The starting design is a nanobody that sits against a mostly helical face of its target, a STAS domain-containing protein from Bacteroidota.

Target sequence: MSVKSKINLKAIPGKGRENKDKEVILILGGELSVENSSQVRDFLLKNLKAFEKFTLRLSDVVAVDLSILQLLQRFIWDAESLKKATMVEFNLSPDIEAFLEKTGFRPLLSLSTNK

Starting nanobody: QVQLQESGGGLVQPGGSLRLSCAASGLTFSNHEMGWFRQAPGKEREFVAMITSFFGTTDYADSVKGRFTISRDNGKNTVYLQMDSLKPEDTAVYYCAALLNLRGSLRDRDGPNSWGQGTQVTVSS

Predicted structure:
Amino acid sequence: MSVKSKINLKAIPGKGRENKDKEVILILGGELSVENSSQVRDFLLKNLKAFEKFTLRLSDVVAVDLSILQLLQRFIWDAESLKKATMVEFNLSPDIEAFLEKTGFRPLLSLSTNK
Amino acid sequence: QVQLQESGGGLVQPGGSLRLSCAASGLTFSNHEMGWFRQAPGKEREFVAMITSFFGTTDYADSVKGRFTISRDNGKNTVYLQMDSLKPEDTAVYYCAALLNLRGSLRDRDGPNSWGQGTQVTVSS
């Protein structure tokens, strides 16, 4: 079997006012690529069901590809259908930014910065 | 455009169950948010249930929560409404509805862009 790519997926529920608005910060980092897409999909599904307000935070990302960007877009669309709020925060290294520019993913970054 | 056909309506006693089906034709069924609405005589059409396009997450009107269950089978291009513990107030024509989920919600007034013909559900002793 292939060597497993390192990925970091963490849900941090909001703490203010006993989280009555059902807020969560969803941290996604590491190798965000097709090899891990099932794991990302399951993580997003679980949290879409459990919470009402989402901050998607991309931190310490080593790689990201279109499959993961599509999952994030689909999460945002399904959340909108359920009238659940989303916000996206990027903390991308210069290397990842340059890669996204070179490959044409830059417009997808703009889509993902909804406030 | 998605074309929708409901089936499974009928007459049932209070406390009974029915399962509605909505067969869809269209190239992009799996990308559509699907739902059910109902219209009782003399009333406006009202939201009953929805299921999202990609993750299959569900939502329900308060009046049916806990009694009705929406599901979908993308392999058969079909959405279902399992209705349990039926009450006379559930008597209505039930409509299947669809929205291509790029932005928006079935729950918006002009949200659905496709409707079925409707199937009658009557709950009476």

Residues are numbered sequentially along each chain, not by an antibody scheme. In CDR2, the nanobody's Phe54 and Phe55 lie against the target's leucines, aromatic rings and Arg74, while their backbones and Thr52 hydrogen-bond to its Asp78. CDR3 runs past the target's Trp77 and Ser81 and forms salt bridges with its Glu80 and Lys83. From CDR1, Glu33 also hydrogen-bonds to the target's Ser81. Every structure and binding effect here is computed, so however plausible, none has been measured. Each round alters the working design, the best so far, and is compared with it.

The first round swaps arginine 107 to tyrosine in CDR3, and the result is predicted to bind worse. The arginine only grazes the target's Lys83, whereas the ring rests against both Leu82 and Lys83. Nearby, however, the nanobody's Ser105 loses its hold on the target's Ser81, hydrogen bond included. The added surface apparently does not pay for disturbing the loop.

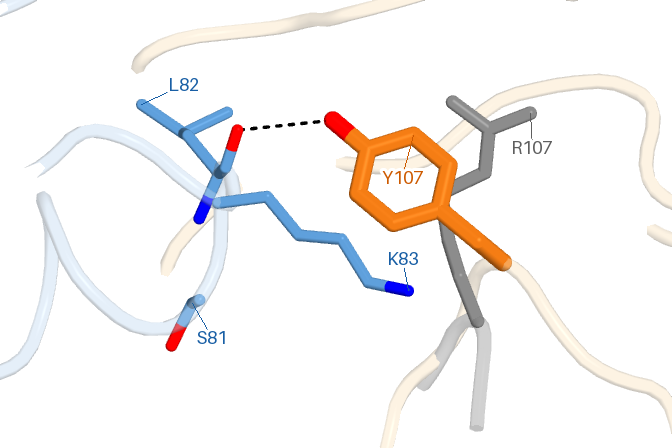
Arginine 107 to tyrosine near the target's Ser81, Leu82 and Lys83, with the old side chain gray, the new one orange and target residues blue. Throughout, dashed lines are the polar contacts of just the one model drawn; the text follows the consensus of the predictions, so the two can differ.

Round two pairs phenylalanine 55 to valine with glycine 56 to asparagine, and is predicted to bind far worse. No reliable placement emerges for the nanobody. Phe55 had reached the target's Leu44, Leu45, Leu48 and Phe75, a greasy pocket that valine is probably too short to fill. Replacing the flexible glycine could also strain CDR2.

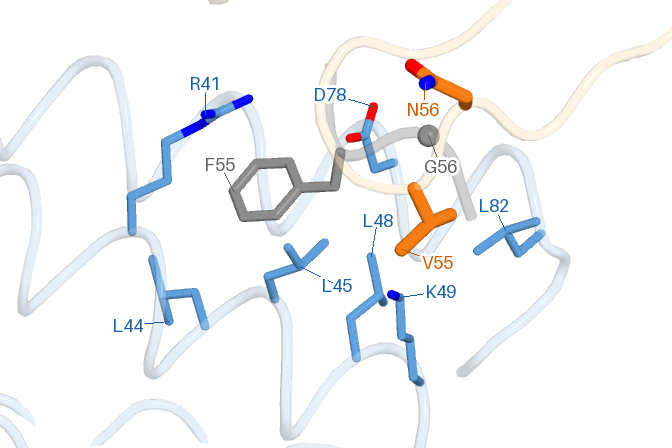
Phenylalanine 55 to valine and glycine 56 to asparagine, with the target's Leu44, Leu45, Leu48 and Asp78.

With threonine 58 to valine and arginine 103 to tyrosine, the nanobody is predicted to bind far worse. Position 58 in CDR2 stays at the fringe of the target's Leu82. In CDR3, the salt bridge to the target's Glu80 disappears, and the tyrosine merely brushes Glu80 and Leu111. Losing a positive charge beside an acid may be the cost, though neither swap is tried alone.

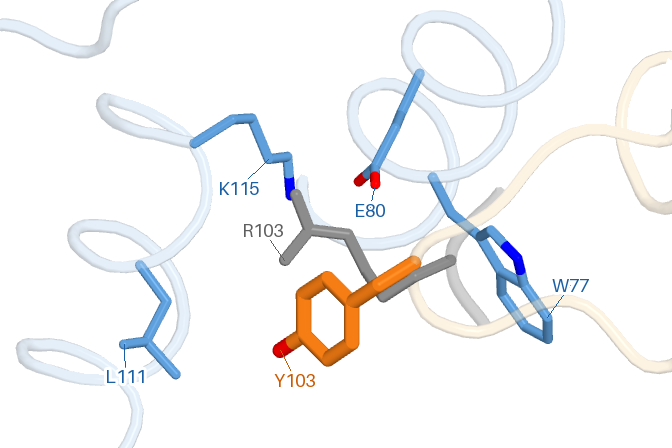
Arginine 103 to tyrosine beside the target's Trp77, Glu80 and Leu111.

Round four changes serine 105 to arginine, which is predicted to bind far worse. The serine nestles against the target's Ser81 and hydrogen-bonds to its backbone; with arginine, the complex has no dependable arrangement. A long, charged side chain probably cannot fit where a small hydroxyl sits so close to the target's main chain.

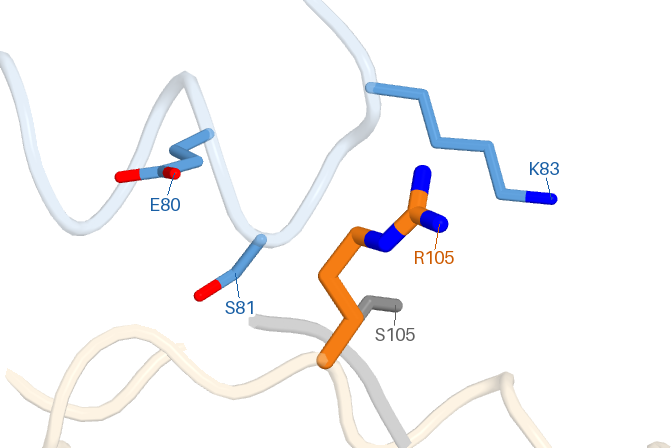
Serine 105 to arginine near the target's Glu80, Ser81 and Lys83.

Next come phenylalanine 54 to asparagine and asparagine 101 to lysine, together predicted to bind far worse. Phe54 had covered the target's Arg74, Trp77 and Asp78, while Asn101 touched Trp77 and hydrogen-bonded to Ser81. The new binding position is too uncertain to read. Either the lost ring or the longer, charged residue in CDR3 could be responsible.

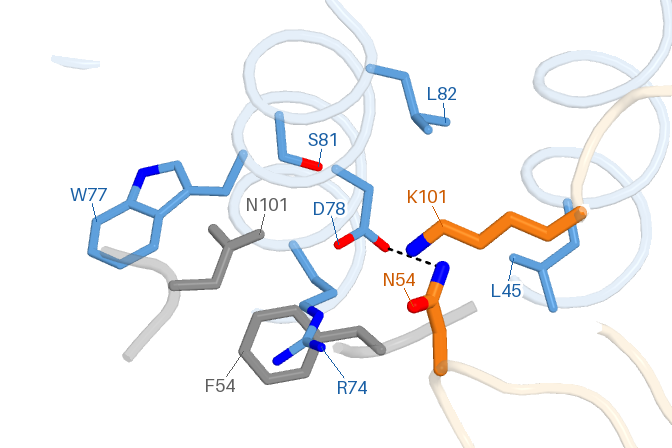
Phenylalanine 54 to asparagine and asparagine 101 to lysine, with the target's Arg74, Trp77, Asp78 and Ser81.

Round six combines phenylalanine 55 to tyrosine with threonine 57 to isoleucine, and is predicted to bind better. Tyrosine keeps the old ring's contacts and adds a hydrogen bond to the backbone of the target's Leu71. Where threonine met only the target's Leu82, isoleucine also reaches Leu45, Leu48 and Lys49, whose long hydrocarbon stem suits a nonpolar neighbor. Both changes plausibly help, and both enter the working design.

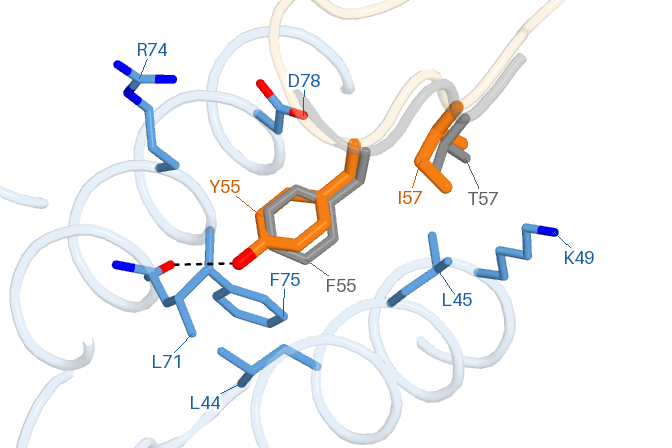
Phenylalanine 55 to tyrosine and threonine 57 to isoleucine, with the target's Leu45, Lys49, Leu71 and Phe75.

Swapping tyrosine 55 to valine is predicted to bind far worse. The nanobody no longer settles into a trustworthy position. Valine is hydrophobic, but it has neither the ring's reach among the target's leucines nor a hydroxyl for the backbone of its Leu71. Made alone, this swap suggests that removing the ring would be enough to explain round two.

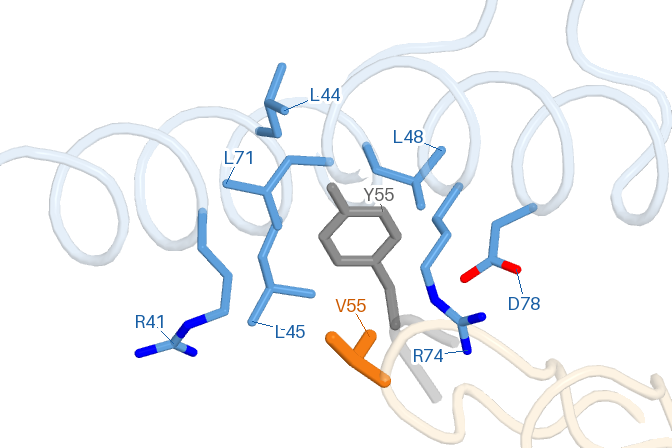
Tyrosine 55 to valine among the target's Leu44, Leu45, Leu48 and Leu71.

In round eight, leucine 102 to glycine and arginine 103 to lysine give a design predicted to bind better. Both CDR3 positions actually touch less, giving up close contact with the target's Trp77 and the salt bridge to its Glu80. The nanobody's Asn101 does settle against Trp77 again, but the contacts do not really explain the gain. Glycine may let the loop relax, and lysine, unlike the earlier tyrosine, keeps the charge. Both swaps are carried forward, so that salt bridge appears dispensable.

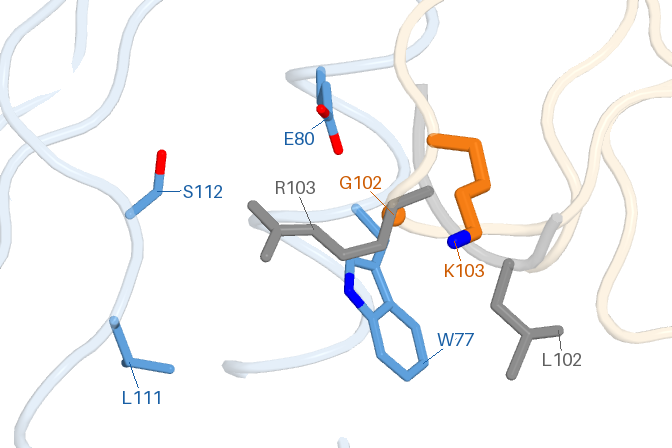
Leucine 102 to glycine and arginine 103 to lysine near the target's Trp77 and Glu80.

The pairing of glycine 104 to alanine and arginine 107 to threonine is predicted to bind worse. Thr107 gains a hydrogen bond to the target's Lys83, but position 104 loses its backbone bond to Glu80. CDR2 shifts too: Ser53 lets go of the target's Asp78, and Phe54 moves from its Leu71 toward Trp77 and Asp78. The loop may need glycine's backbone freedom at 104, although the two effects cannot be separated.

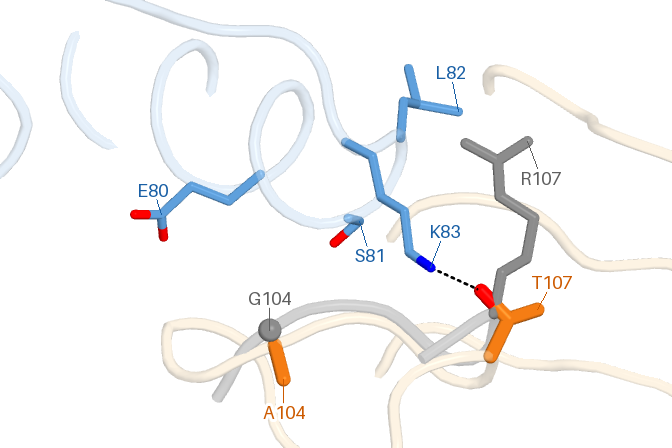
Glycine 104 to alanine and arginine 107 to threonine, with the target's Glu80, Ser81 and Lys83.

Round ten takes glutamate 33 to serine in CDR1, and this design is predicted to bind better. Serine still hydrogen-bonds to the target's Ser81, with less bulk and no charge. In CDR3, Gly104 and Leu106 gain backbone-to-backbone hydrogen bonds with that same Ser81, and Ser105 gains a bond to the backbone of the target's Lys83. The smaller residue seems to let CDR3 close in, and it joins the working design.

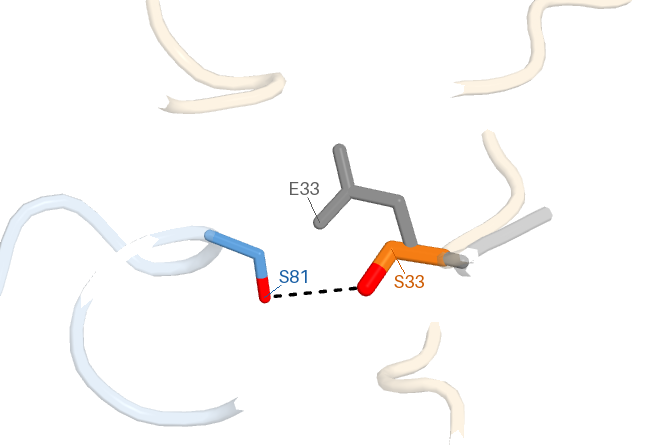
Glutamate 33 to serine beside the target's Ser81.

Phenylalanine 54 to aspartate, made with serine 105 to alanine, is predicted to bind far worse. By now Phe54 lies against the target's Arg41, Leu71 and Arg74. Aspartate forms a salt bridge with Arg74 but leaves Leu71, and the neighboring Tyr55 loses the target's Leu44 and Leu48 and its bond to Asp78. Alanine, lacking a hydroxyl, drops Ser105's bonds to the target backbone. The new charge pair does not appear to offset these combined losses.

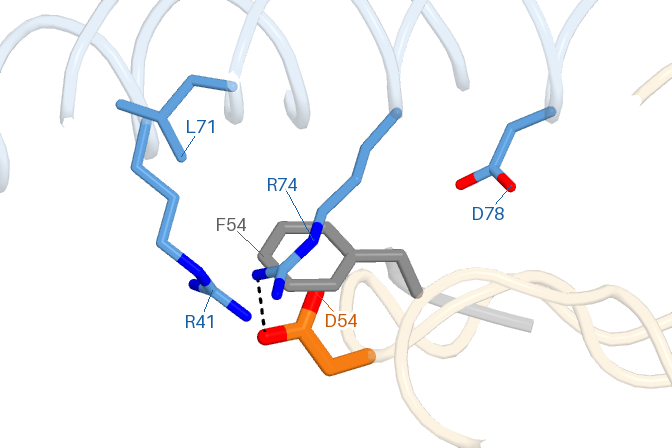
Phenylalanine 54 to aspartate with the target's Arg41, Leu71, Arg74 and Asp78.

Round twelve, threonine 52 to proline, is predicted to bind worse. Proline still touches the target's Asp78 and Leu82 but cannot donate the hydrogen bond that threonine gives Asp78. In CDR3, Ser105 also loses its bond to the target's Lys83. Small gains elsewhere do not compensate, suggesting that the hydroxyl, and perhaps a less rigid backbone, matter here.

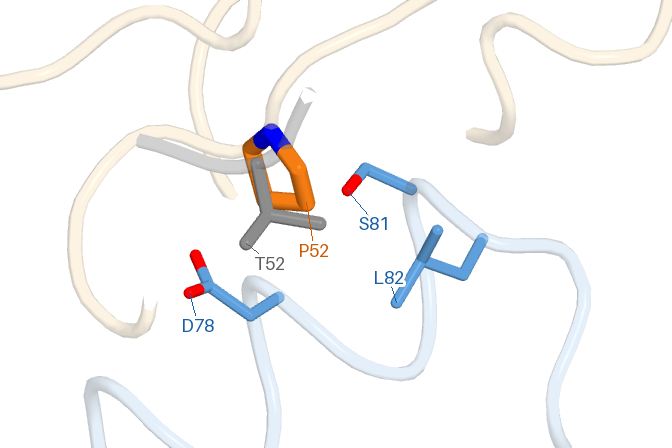
Threonine 52 to proline near the target's Asp78, Ser81 and Leu82.

After aspartate 59 to asparagine, the nanobody is predicted to bind about the same. Either residue only skims the target's Leu82, so the charge at this edge of CDR2 probably matters little. The working design keeps its aspartate.

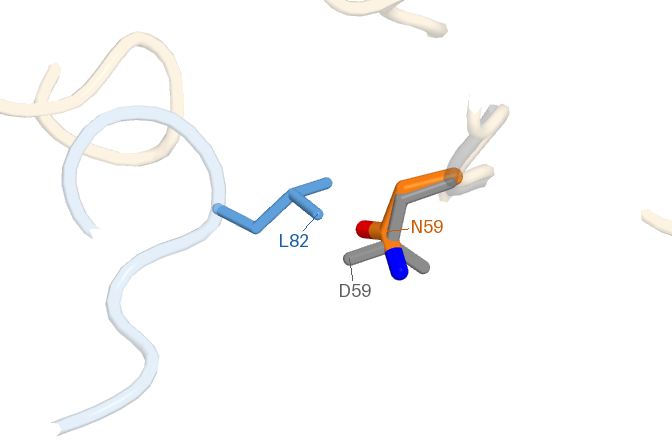
Aspartate 59 to asparagine beside the target's Leu82.

Round fourteen joins threonine 52 to tyrosine with isoleucine 57 to leucine, and is predicted to bind far worse. No convincing complex forms. Thr52 fits closely against the target's Asp78 and Leu82, where a large ring would likely clash. Leucine is the milder change, but its different branching could also upset the fit against the target's Leu45 and Leu48.

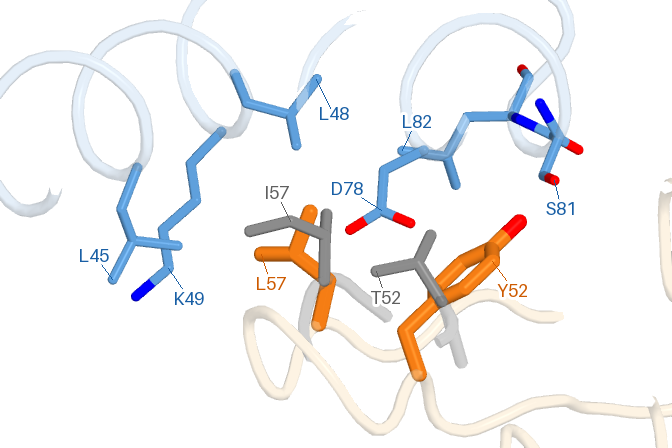
Threonine 52 to tyrosine and isoleucine 57 to leucine, with the target's Leu45, Leu48, Asp78 and Leu82.

A design carrying methionine 50 to leucine and glycine 102 to proline is predicted to bind worse. Leucine keeps the target's Leu82 but no longer reaches Ser81. Proline meets the target's Trp77, yet Asn101 leaves that ring, and Gly104 and Ser105 loosen their grip on the target's Ser81. A stiffer CDR3 may be at fault, as may the shorter residue at 50.

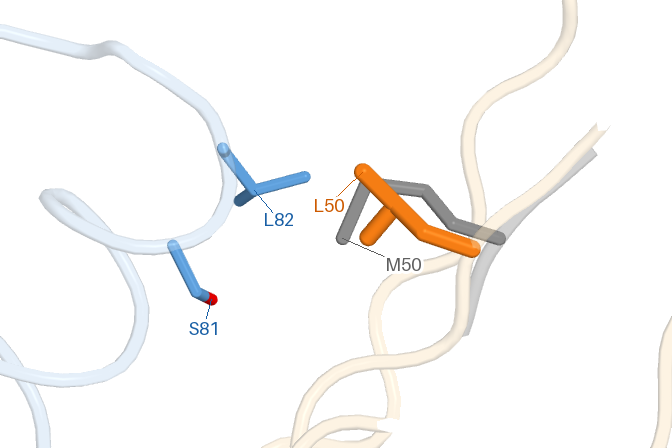
Methionine 50 to leucine near the target's Ser81 and Leu82.

In round sixteen, glycine 104 to serine plus leucine 106 to proline is predicted to bind far worse. Position 104 loses its backbone bonds to the target's Glu80 and Ser81. Proline, which has no amide hydrogen, touches Ser81 without the bond that Leu106 made, and Ser105 releases the backbone of the target's Lys83. This stretch seems to depend on its exact main-chain shape.

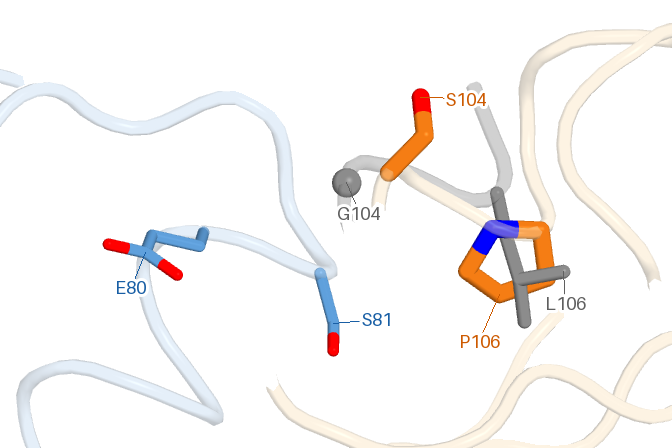
Glycine 104 to serine and leucine 106 to proline, with the target's Glu80 and Ser81.

Changing asparagine 101 to aspartate and leucine 106 to isoleucine yields a nanobody predicted to bind far worse. Aspartate leaves the target's Trp77 and finds no lasting partner. Isoleucine keeps the backbone bond to the target's Ser81, though Ser105 again loses its bond to Lys83. A negative charge may be unwelcome near the target's Asp78 and Glu80, but isoleucine's branching could also distort the loop.

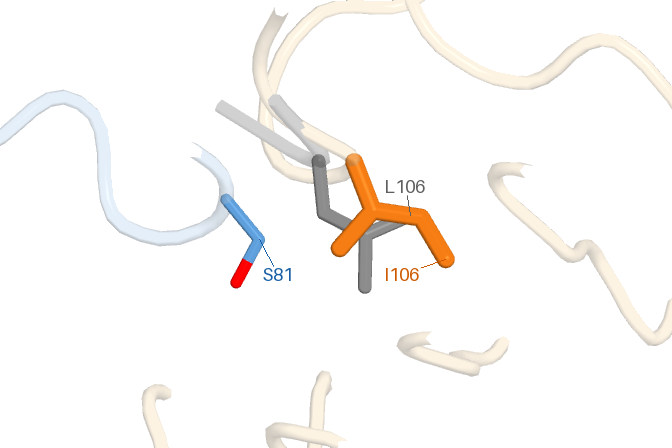
Leucine 106 to isoleucine beside the target's Ser81.

Round eighteen swaps serine 33 to arginine and tyrosine 55 to tryptophan, and is predicted to bind far worse. The nanobody's placement becomes unreliable. Arginine puts bulk back beside the target's Ser81, while tryptophan may overfill the leucine pocket and lacks the hydroxyl that bonds to the target's Leu71. Either could account for the result.

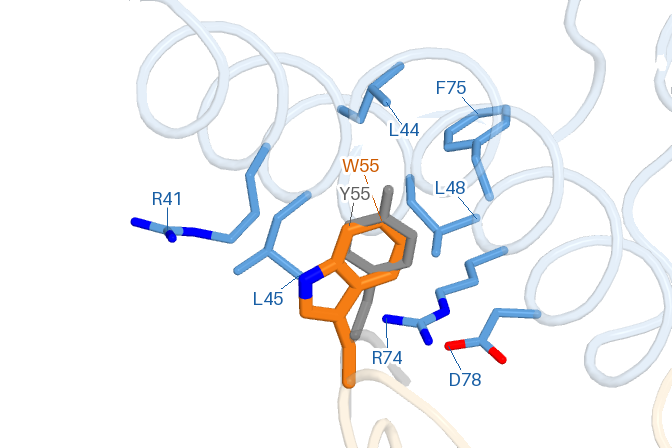
Tyrosine 55 to tryptophan among the target's Leu44, Leu45, Leu48 and Phe75.

The best design overall is the one from round ten, carrying Ser33, Tyr55, Ile57, Gly102 and Lys103. It is predicted to bind far better than the start, with a confidently modelled interface.

Its sequence: QVQLQESGGGLVQPGGSLRLSCAASGLTFSNHSMGWFRQAPGKEREFVAMITSFYGITDYADSVKGRFTISRDNGKNTVYLQMDSLKPEDTAVYYCAALLNGKGSLRDRDGPNSWGQGTQVTVSS

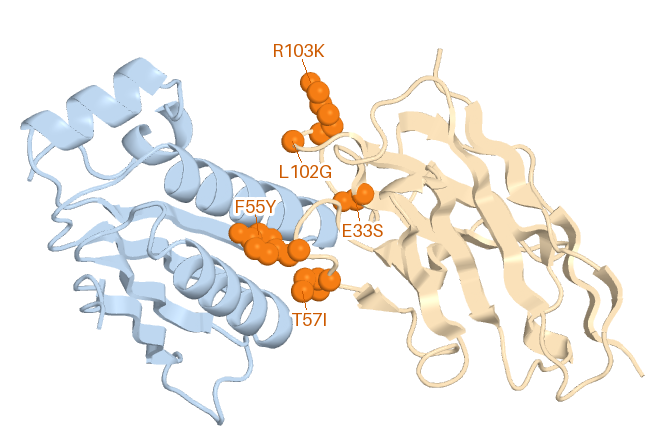
The whole final complex, with the target pale blue, the nanobody pale orange and side chains that differ from the start as orange spheres.

The predictions favor a binder that fills the target's pocket around Leu44, Leu45, Leu48 and Phe75 with an aromatic ring at 55. Tyrosine there, bonding to the target's Leu71 backbone, does best alongside a hydrophobic isoleucine at 57. They also favor keeping Phe54 against the target's Arg41, Leu71 and Arg74, and small hydroxyl residues at 52 and 53 for its Asp78.

Around the target's Glu80, Ser81 and Lys83, the modelled preference is for a close backbone approach: serine at 33 and 105, glycine at 104, and a main chain free to hydrogen-bond at 106. The best design also keeps a neutral Asn101 against the target's Trp77, followed by a flexible Gly102 and a positive Lys103, and has Arg107 and Asp108 beside the target's Lys83.

The clearest things to avoid, each isolated by a single swap, are valine at 55, arginine at 105, proline at 52 and tyrosine at 107. Paired swaps add caution about polar residues at 54, charge at 101, bulk at 33 or 52, and prolines in CDR3. On this target, a new contact is seldom predicted to pay off if it unseats the aromatic anchor or breaks the hydrogen bonds around Ser81.